# Mutating a nanobody against a helix-turn-helix protein from Nostocales

An aspartate on one of the target's helices stood out in the binding site, meeting both a tyrosine and a lysine of the starting design. The target was a helix-turn-helix domain-containing protein from Nostocales, possibly represented by just one domain, and the binder was a 117-residue nanobody.

Target sequence: MLLQLLVTLIEQFEETHYPILQGTPNSMLVHLMDARDTTTEALAEVIGSLEVALQIVNGDRTISKTQAEALANYFNVDTSLFT

Starting nanobody: QLQLVESGGGLVQAGGSMRLSCAASGFTLSYKAGWHRQAPGKQRELVAKIRGDSTYYDDSVKGRFTISRDNTKNTVYLQMNSLKVEDTAVYYCAAFERYGYVFSTYWGQGTQVTVSS

Folding the sequences together gives this model.
Amino acid sequence: MLLQLLVTLIEQFEETHYPILQGTPNSMLVHLMDARDTTTEALAEVIGSLEVALQIVNGDRTISKTQAEALANYFNVDTSLFT
Amino acid sequence: QLQLVESGGGLVQAGGSMRLSCAASGFTLSYKAGWHRQAPGKQRELVAKIRGDSTYYDDSVKGRFTISRDNTKNTVYLQMNSLKVEDTAVYYCAAFERYGYVFSTYWGQGTQVTVSS
């Protein structure tokens, strides 16, 4: 009972937290990675750094123009999705 | 140690059936799992994928292959019926898991399926 409540609250917090990021370039990237089964290691190769890739997907760093162009080429989508 | 182990491959005549199993150890199959195959000289291609109750099949195997998952055994299966020579390939199990913001894929070592005429 108490454990189930805590798990539910954590899941609701994560859903609220993720929807707050909805529509941002970073959230679009996370959604595309999920849809395309893209690993964080693959993202790190596109970005050129695992540390920077992790900061981007967790929302601590914005996507630069150069990174947006690289991501658009990788996913075969319009660069505007990441700007 | 995190690993996926395929079993069940081998030699079968065209029109026959075979079931592949993929057991995970060191982690729980909790998100996406699937089967890929690679014939000699060809690129690895997705054959079937399962996420929750949703399944996907490549058109070349639709109606003949069935993917399923048994969470109590931490195992994913591929039932292959009406096998054709064109189905000959190394079959790889894959799991795509999410841990927070990190997405990881685990691959098995592959199992050979040979369909003879």

All structures and changes in binding described here were computed by a model, and none was measured. Residues are numbered sequentially along each chain, not by an antibody scheme.

The aspartate was the target's Asp34. In CDR1, the nanobody's first binding loop, Tyr31 lay against it and hydrogen-bonded to it, while Lys32 formed salt bridges with both it and target Asp37. Lys49 of CDR2 also paired with Asp37. From CDR3, Phe96 and Phe103 covered the target's Asp37–Thr39 loop and neighbouring helical residues, and Tyr101 reached target Val57 and Asn58. Each step tested a nanobody mutation against the reference, meaning the best design so far.

## Step 1: Position 96

Leucine in place of Phe96 sent computed binding sharply down. The phenyl ring had rested on the target's Asp37 and Thr38, and without it the model found no reliable binding arrangement. Leucine is also hydrophobic, so the flat shape of the ring may have mattered.

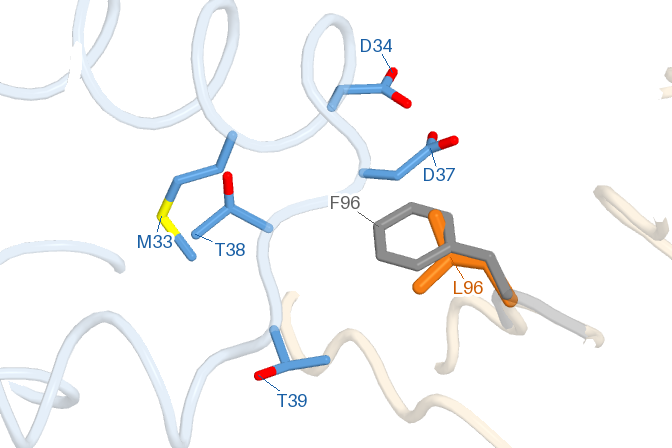
Leucine (orange) in place of Phe96 (gray), overlaid on the earlier pose, with target residues including Asp37 and Thr38 in blue. Only one of the repeated predictions is pictured each time, with dashes for its possible hydrogen bonds; the text follows the consensus of the predictions, so the two can differ.

## Step 2: Position 98

With threonine in place of Arg98, the nanobody underperformed badly in silico and could not be placed on the target with confidence. The arginine had only grazed target Val30, so its contacts did not explain a loss this large.

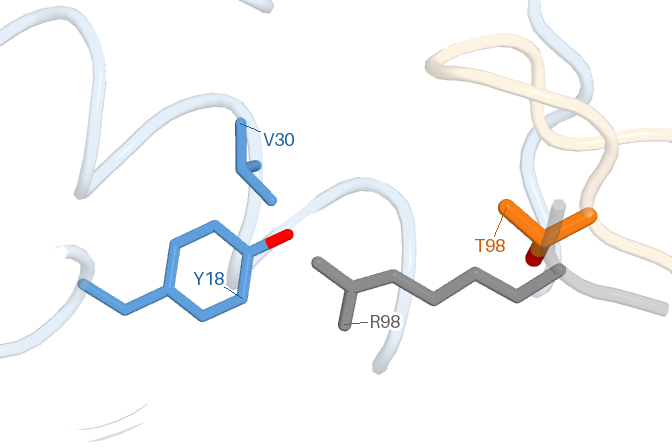
Threonine in place of Arg98, overlaid on the earlier pose near target Tyr18 and Val30.

## Step 3: Position 105

Glutamate in place of Thr105 lowered computed binding steeply. The threonine had lightly brushed the target's Asp37 and Thr39, and the mutant's position was uncertain. A new negative charge near Asp37 could have been repelled.

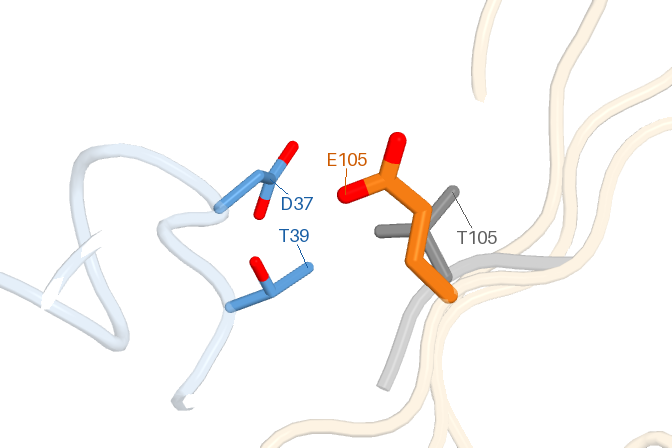
Glutamate in place of Thr105, set on the earlier pose beside target Asp37 and Thr39.

## Step 4: Position 103

Methionine in place of Phe103 left computed binding about level, and the reference kept phenylalanine. The ring had packed against target Val30, Met33, Asp34 and Thr39. Methionine retained the Met33 and Asp34 contacts, along with the main-chain hydrogen bonds to target Thr40. A flexible nonpolar side chain apparently covered enough of this patch.

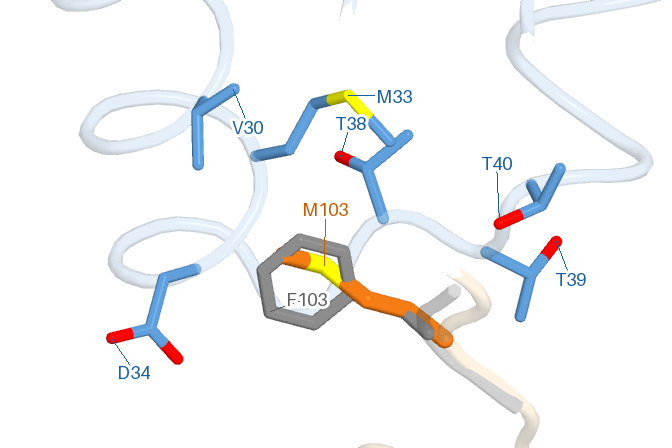
Methionine in place of Phe103, with target Val30, Met33, Asp34 and Thr40.

## Step 5: Position 49

Histidine in place of Lys49 underperformed the reference in silico. The lysine had made a salt bridge with target Asp37, whereas the mutant gave no dependable complex. Histidine is shorter and mostly uncharged at neutral pH, which probably made it a poorer partner for the carboxylate.

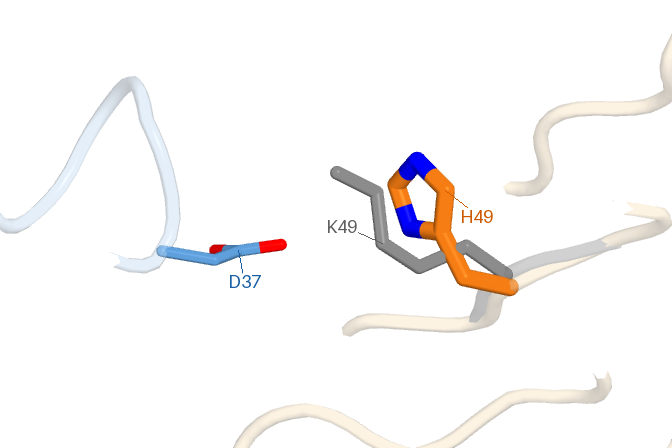
Histidine in place of Lys49, overlaid on the earlier pose beside target Asp37.

## Step 6: Position 96

Computed binding fell a long way with arginine in place of Phe96. No trustworthy arrangement replaced the ring's packing on target Asp37 and Thr38. Although a positive charge might seem suited to an aspartate, this position appeared to need a nonpolar face more.

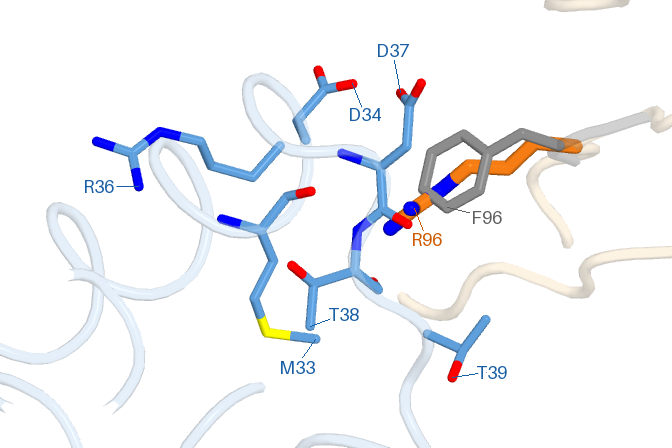
Arginine in place of Phe96, set on the earlier pose near target Arg36, Asp37 and Thr38.

## Step 7: Position 101

Histidine in place of Tyr101 raised computed binding, and the mutant became the reference. Tyrosine had lain against the target's Val57 and Asn58. Histidine packed against target Leu21 and Val57 and hydrogen-bonded to the Val57 backbone. Its smaller ring plausibly put a donor nitrogen where the main chain could accept a bond.

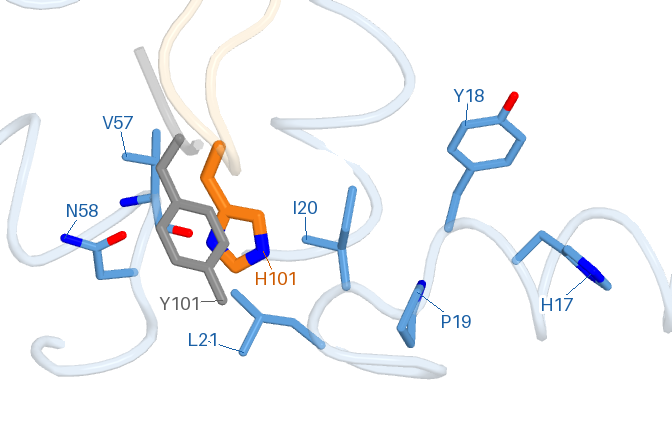
Histidine in place of Tyr101, with target Leu21, Val57 and Asn58.

## Step 8: Position 96

Leucine in place of Phe96, now tested alongside His101, again underperformed by a wide margin in silico. With the ring gone from target Asp37 and Thr38, the docking was once more uncertain. The gain at position 101 evidently could not compensate.

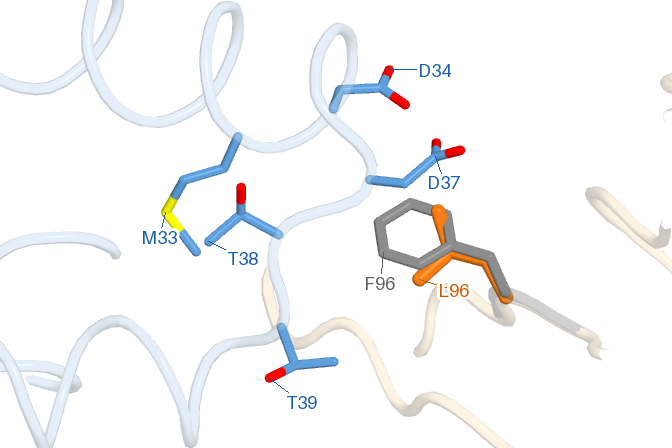
Leucine in place of Phe96, overlaid on the earlier pose by target Asp37, Thr38 and Thr39.

## Step 9: Position 98

Phenylalanine in place of Arg98 drove computed binding far down. In the His101 reference, the arginine formed a salt bridge with target Asp34, a contact absent at the start. An uncharged ring could not supply that pairing, which may be partly why no convincing complex emerged.

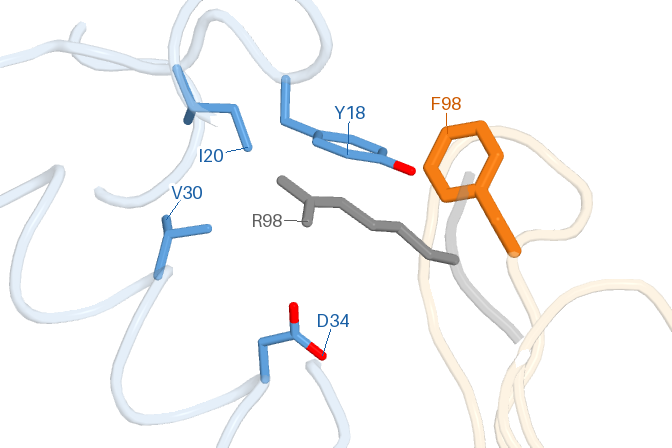
Phenylalanine in place of Arg98, set on the earlier pose near target Val30 and Asp34.

## Step 10: Position 103

The variant with glutamine in place of Phe103 greatly underperformed in silico. The reference ring covered target Val30, Met33 and Asp34, while the mutant had no well-defined placement. Glutamine is close to the tolerated methionine in size, pointing to its polar amide as the likely problem.

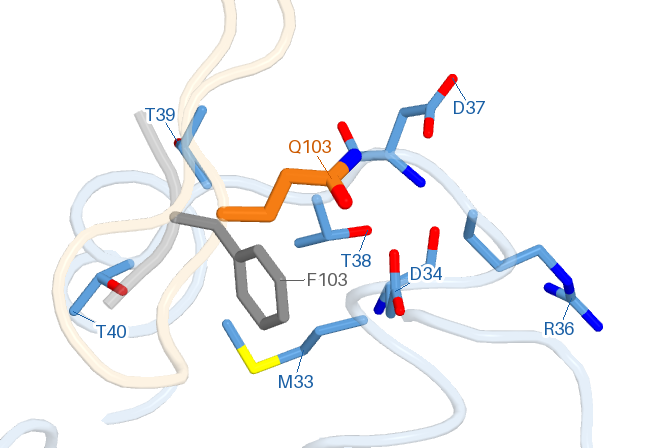
Glutamine in place of Phe103, overlaid on the earlier pose with target Met33, Asp34 and Thr40.

## Step 11: Position 98

Serine in place of Arg98 brought a large drop in computed binding and left the bound geometry in doubt. Serine can form hydrogen bonds, but it is neutral and was probably too short to reach target Asp34, the arginine's partner.

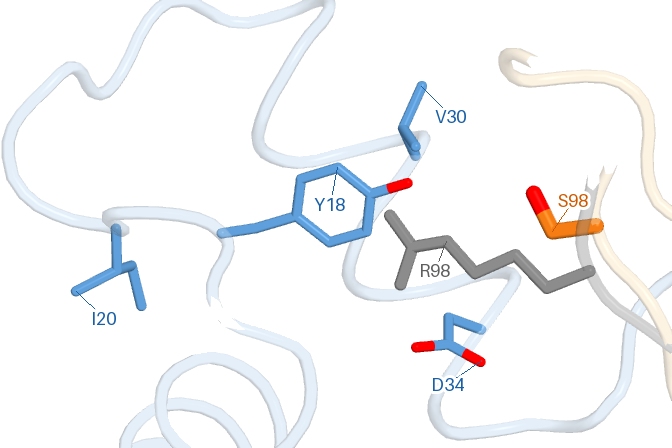
Serine in place of Arg98, with target Tyr18, Ile20, Val30 and Asp34.

## Step 12: Position 103

Computed binding went down heavily with asparagine in place of Phe103, and the model could not settle on a complex. This small polar side chain presumably offered the target's Val30 and Met33 little of the hydrophobic cover that the ring had provided.

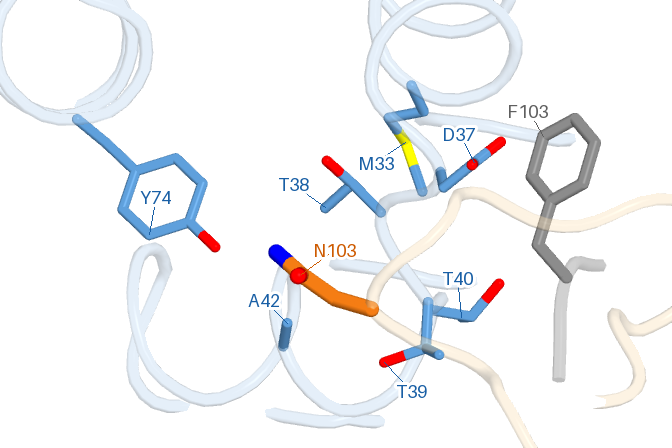
Asparagine in place of Phe103, set on the earlier pose near target Met33, Thr39 and Thr40.

## Step 13: Position 103

Histidine in place of Phe103 underperformed severely in silico. It kept an aromatic ring where phenylalanine had met target Val30 and Met33, yet yielded no credible docking. Together with the methionine and amide results, this suggested that hydrophobicity counted for more here than aromaticity.

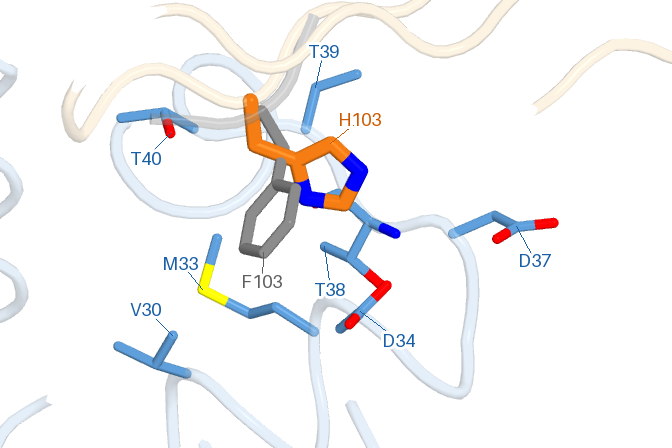
Histidine in place of Phe103, overlaid on the earlier pose with target Val30, Met33 and Asp34.

## Step 14: Position 101

Tryptophan in place of His101 lowered computed binding. It packed against target Val57 and Asn58 and made a main-chain hydrogen bond to target Thr40, but gave up the Leu21 contact and the bond to the Val57 backbone. Elsewhere, the nanobody's Arg98 lost its salt bridge with target Asp34, and its Phe103 came away from target Val30. The bulky indole seemed to have shifted its neighbours in CDR3.

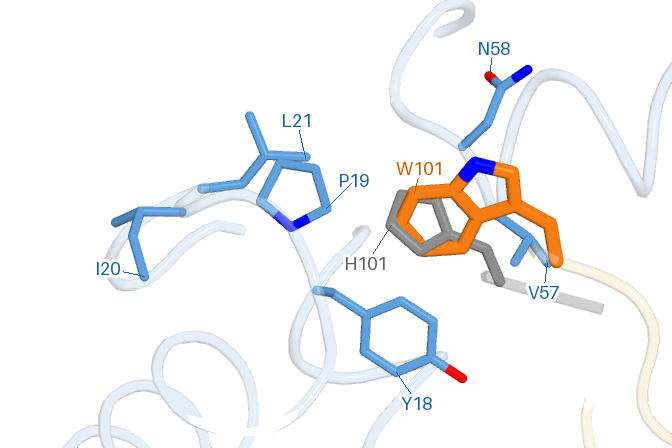
Tryptophan in place of His101, with target Leu21, Val57 and Asn58.

## Step 15: Position 96

With tryptophan in place of Phe96, computed binding plunged, and the orientation on the target was unresolved. The larger ring system may not have fitted against target Asp37 and Thr38. Since leucine and arginine had also fared poorly, both the size and shape of phenylalanine appeared important.

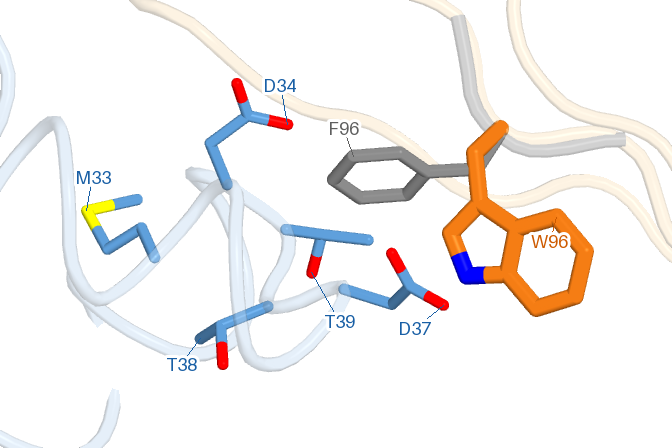
Tryptophan in place of Phe96, set on the earlier pose beside target Asp37 and Thr38.

## Step 16: Position 105

Tyrosine in place of Thr105 strongly underperformed in silico. The threonine had only skimmed target Thr39 in this reference, whereas tyrosine packed against target Asp37. That added contact did not account for the loss, although a bulky ring might have screened the carboxylate from water.

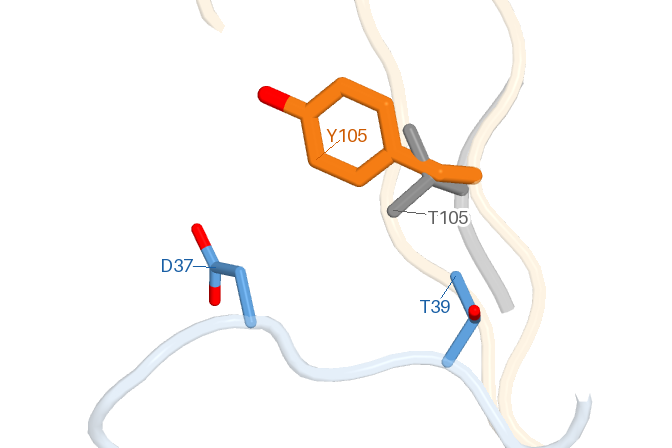
Tyrosine in place of Thr105, with target Asp37 and Thr39.

## Step 17: Position 98

Methionine in place of Arg98 cut computed binding sharply and gave no reliable complex. It preserved much of the arginine's length but not the charge that paired with target Asp34. The guanidinium group therefore seemed important, though perhaps not solely for that salt bridge, since threonine had fared badly before the bridge appeared.

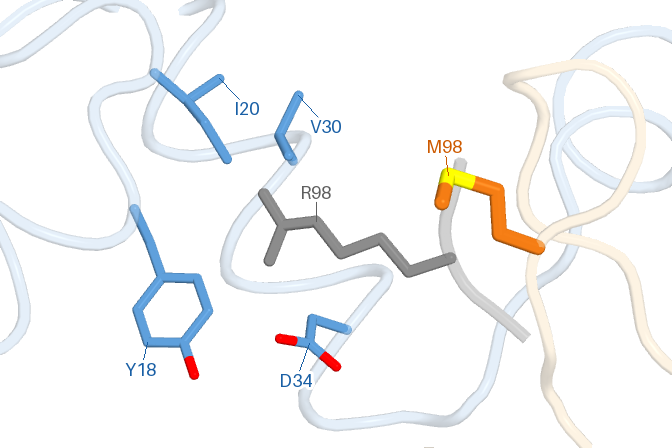
Methionine in place of Arg98, overlaid on the earlier pose near target Val30 and Asp34.

## Step 18: Position 105

Arginine in place of Thr105 outperformed the reference in silico and was carried forward with His101. Where threonine had hardly reached target Thr39, arginine packed against it and hydrogen-bonded to the backbone of target Asp37. A long, flexible, positively charged donor probably suited this acidic loop in a way that glutamate and tyrosine had not.

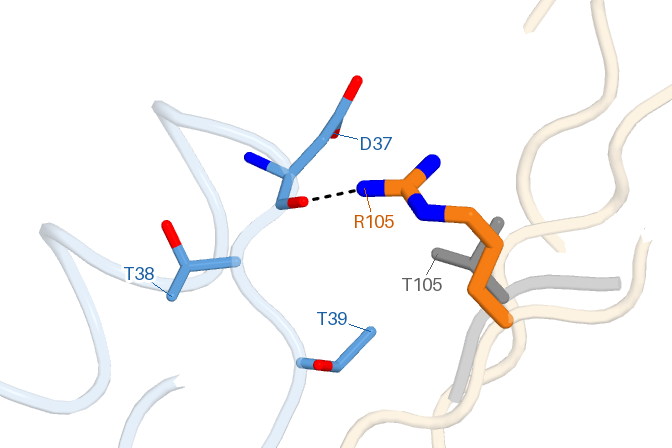
Arginine in place of Thr105, with target Asp37, Thr38 and Thr39.

## Step 19: Position 104

Computed binding went up with threonine in place of Ser104, and the mutation was kept. Serine had made glancing contact with target Thr39 and Glu41, and threonine only brushed Thr39, so the contacts offered no explanation. The branched side chain may have steadied the backbone beside the nanobody's Phe103.

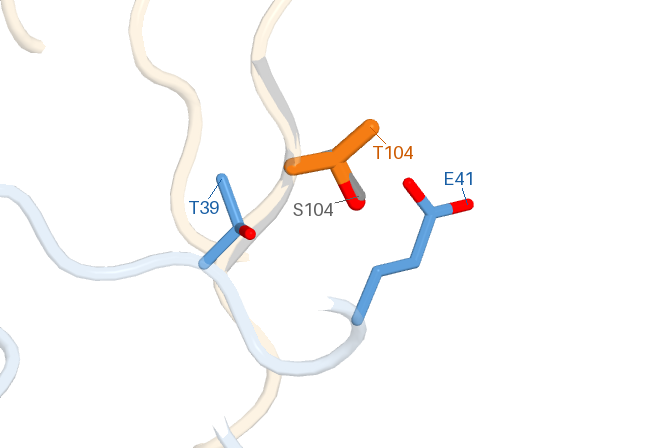
Threonine in place of Ser104, with target Thr39 and Glu41.

## The resulting design

The best design overall carried histidine in place of Tyr101, threonine in place of Ser104 and arginine in place of Thr105. It far outperformed the starting nanobody in silico.

Final nanobody: QLQLVESGGGLVQAGGSMRLSCAASGFTLSYKAGWHRQAPGKQRELVAKIRGDSTYYDDSVKGRFTISRDNTKNTVYLQMNSLKVEDTAVYYCAAFERYGHVFTRYWGQGTQVTVSS

In its confidently predicted interface, the nanobody's Arg51 joined Lys32 and Arg98 in pairing with target Asp34, and its Val102 rested on target Thr40. His101 kept its hydrogen bond and now packed against target Val30 and Val57.

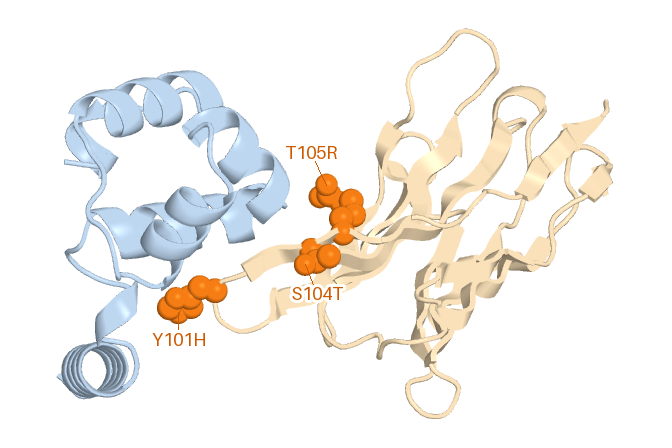
The whole final complex, with the target pale blue, the nanobody pale orange and the mutated side chains as orange spheres.

## What this target wanted from a binder

The predictions favored positive charges and hydrogen-bond donors around the target's Asp34 and Asp37. On the nanobody, that meant lysine at 49 and arginine at 98 and 105. Its Tyr31, Lys32 and Arg51 also engaged this acidic patch, although no mutation tested them.

For packing, the predictions favored phenylalanine at nanobody position 96 and a large hydrophobic residue at 103, where methionine roughly matched phenylalanine and the main chain bonded to target Thr40. Position 101 did best with compact histidine, able to bond to the backbone of target Val57. Threonine was preferred to serine at 104, for reasons that remained unclear.

The choices to avoid, by the same predictions, were leucine, arginine or tryptophan at 96, polar side chains at 103, neutral ones at 98, histidine at 49, larger rings at 101, and glutamate or tyrosine at 105.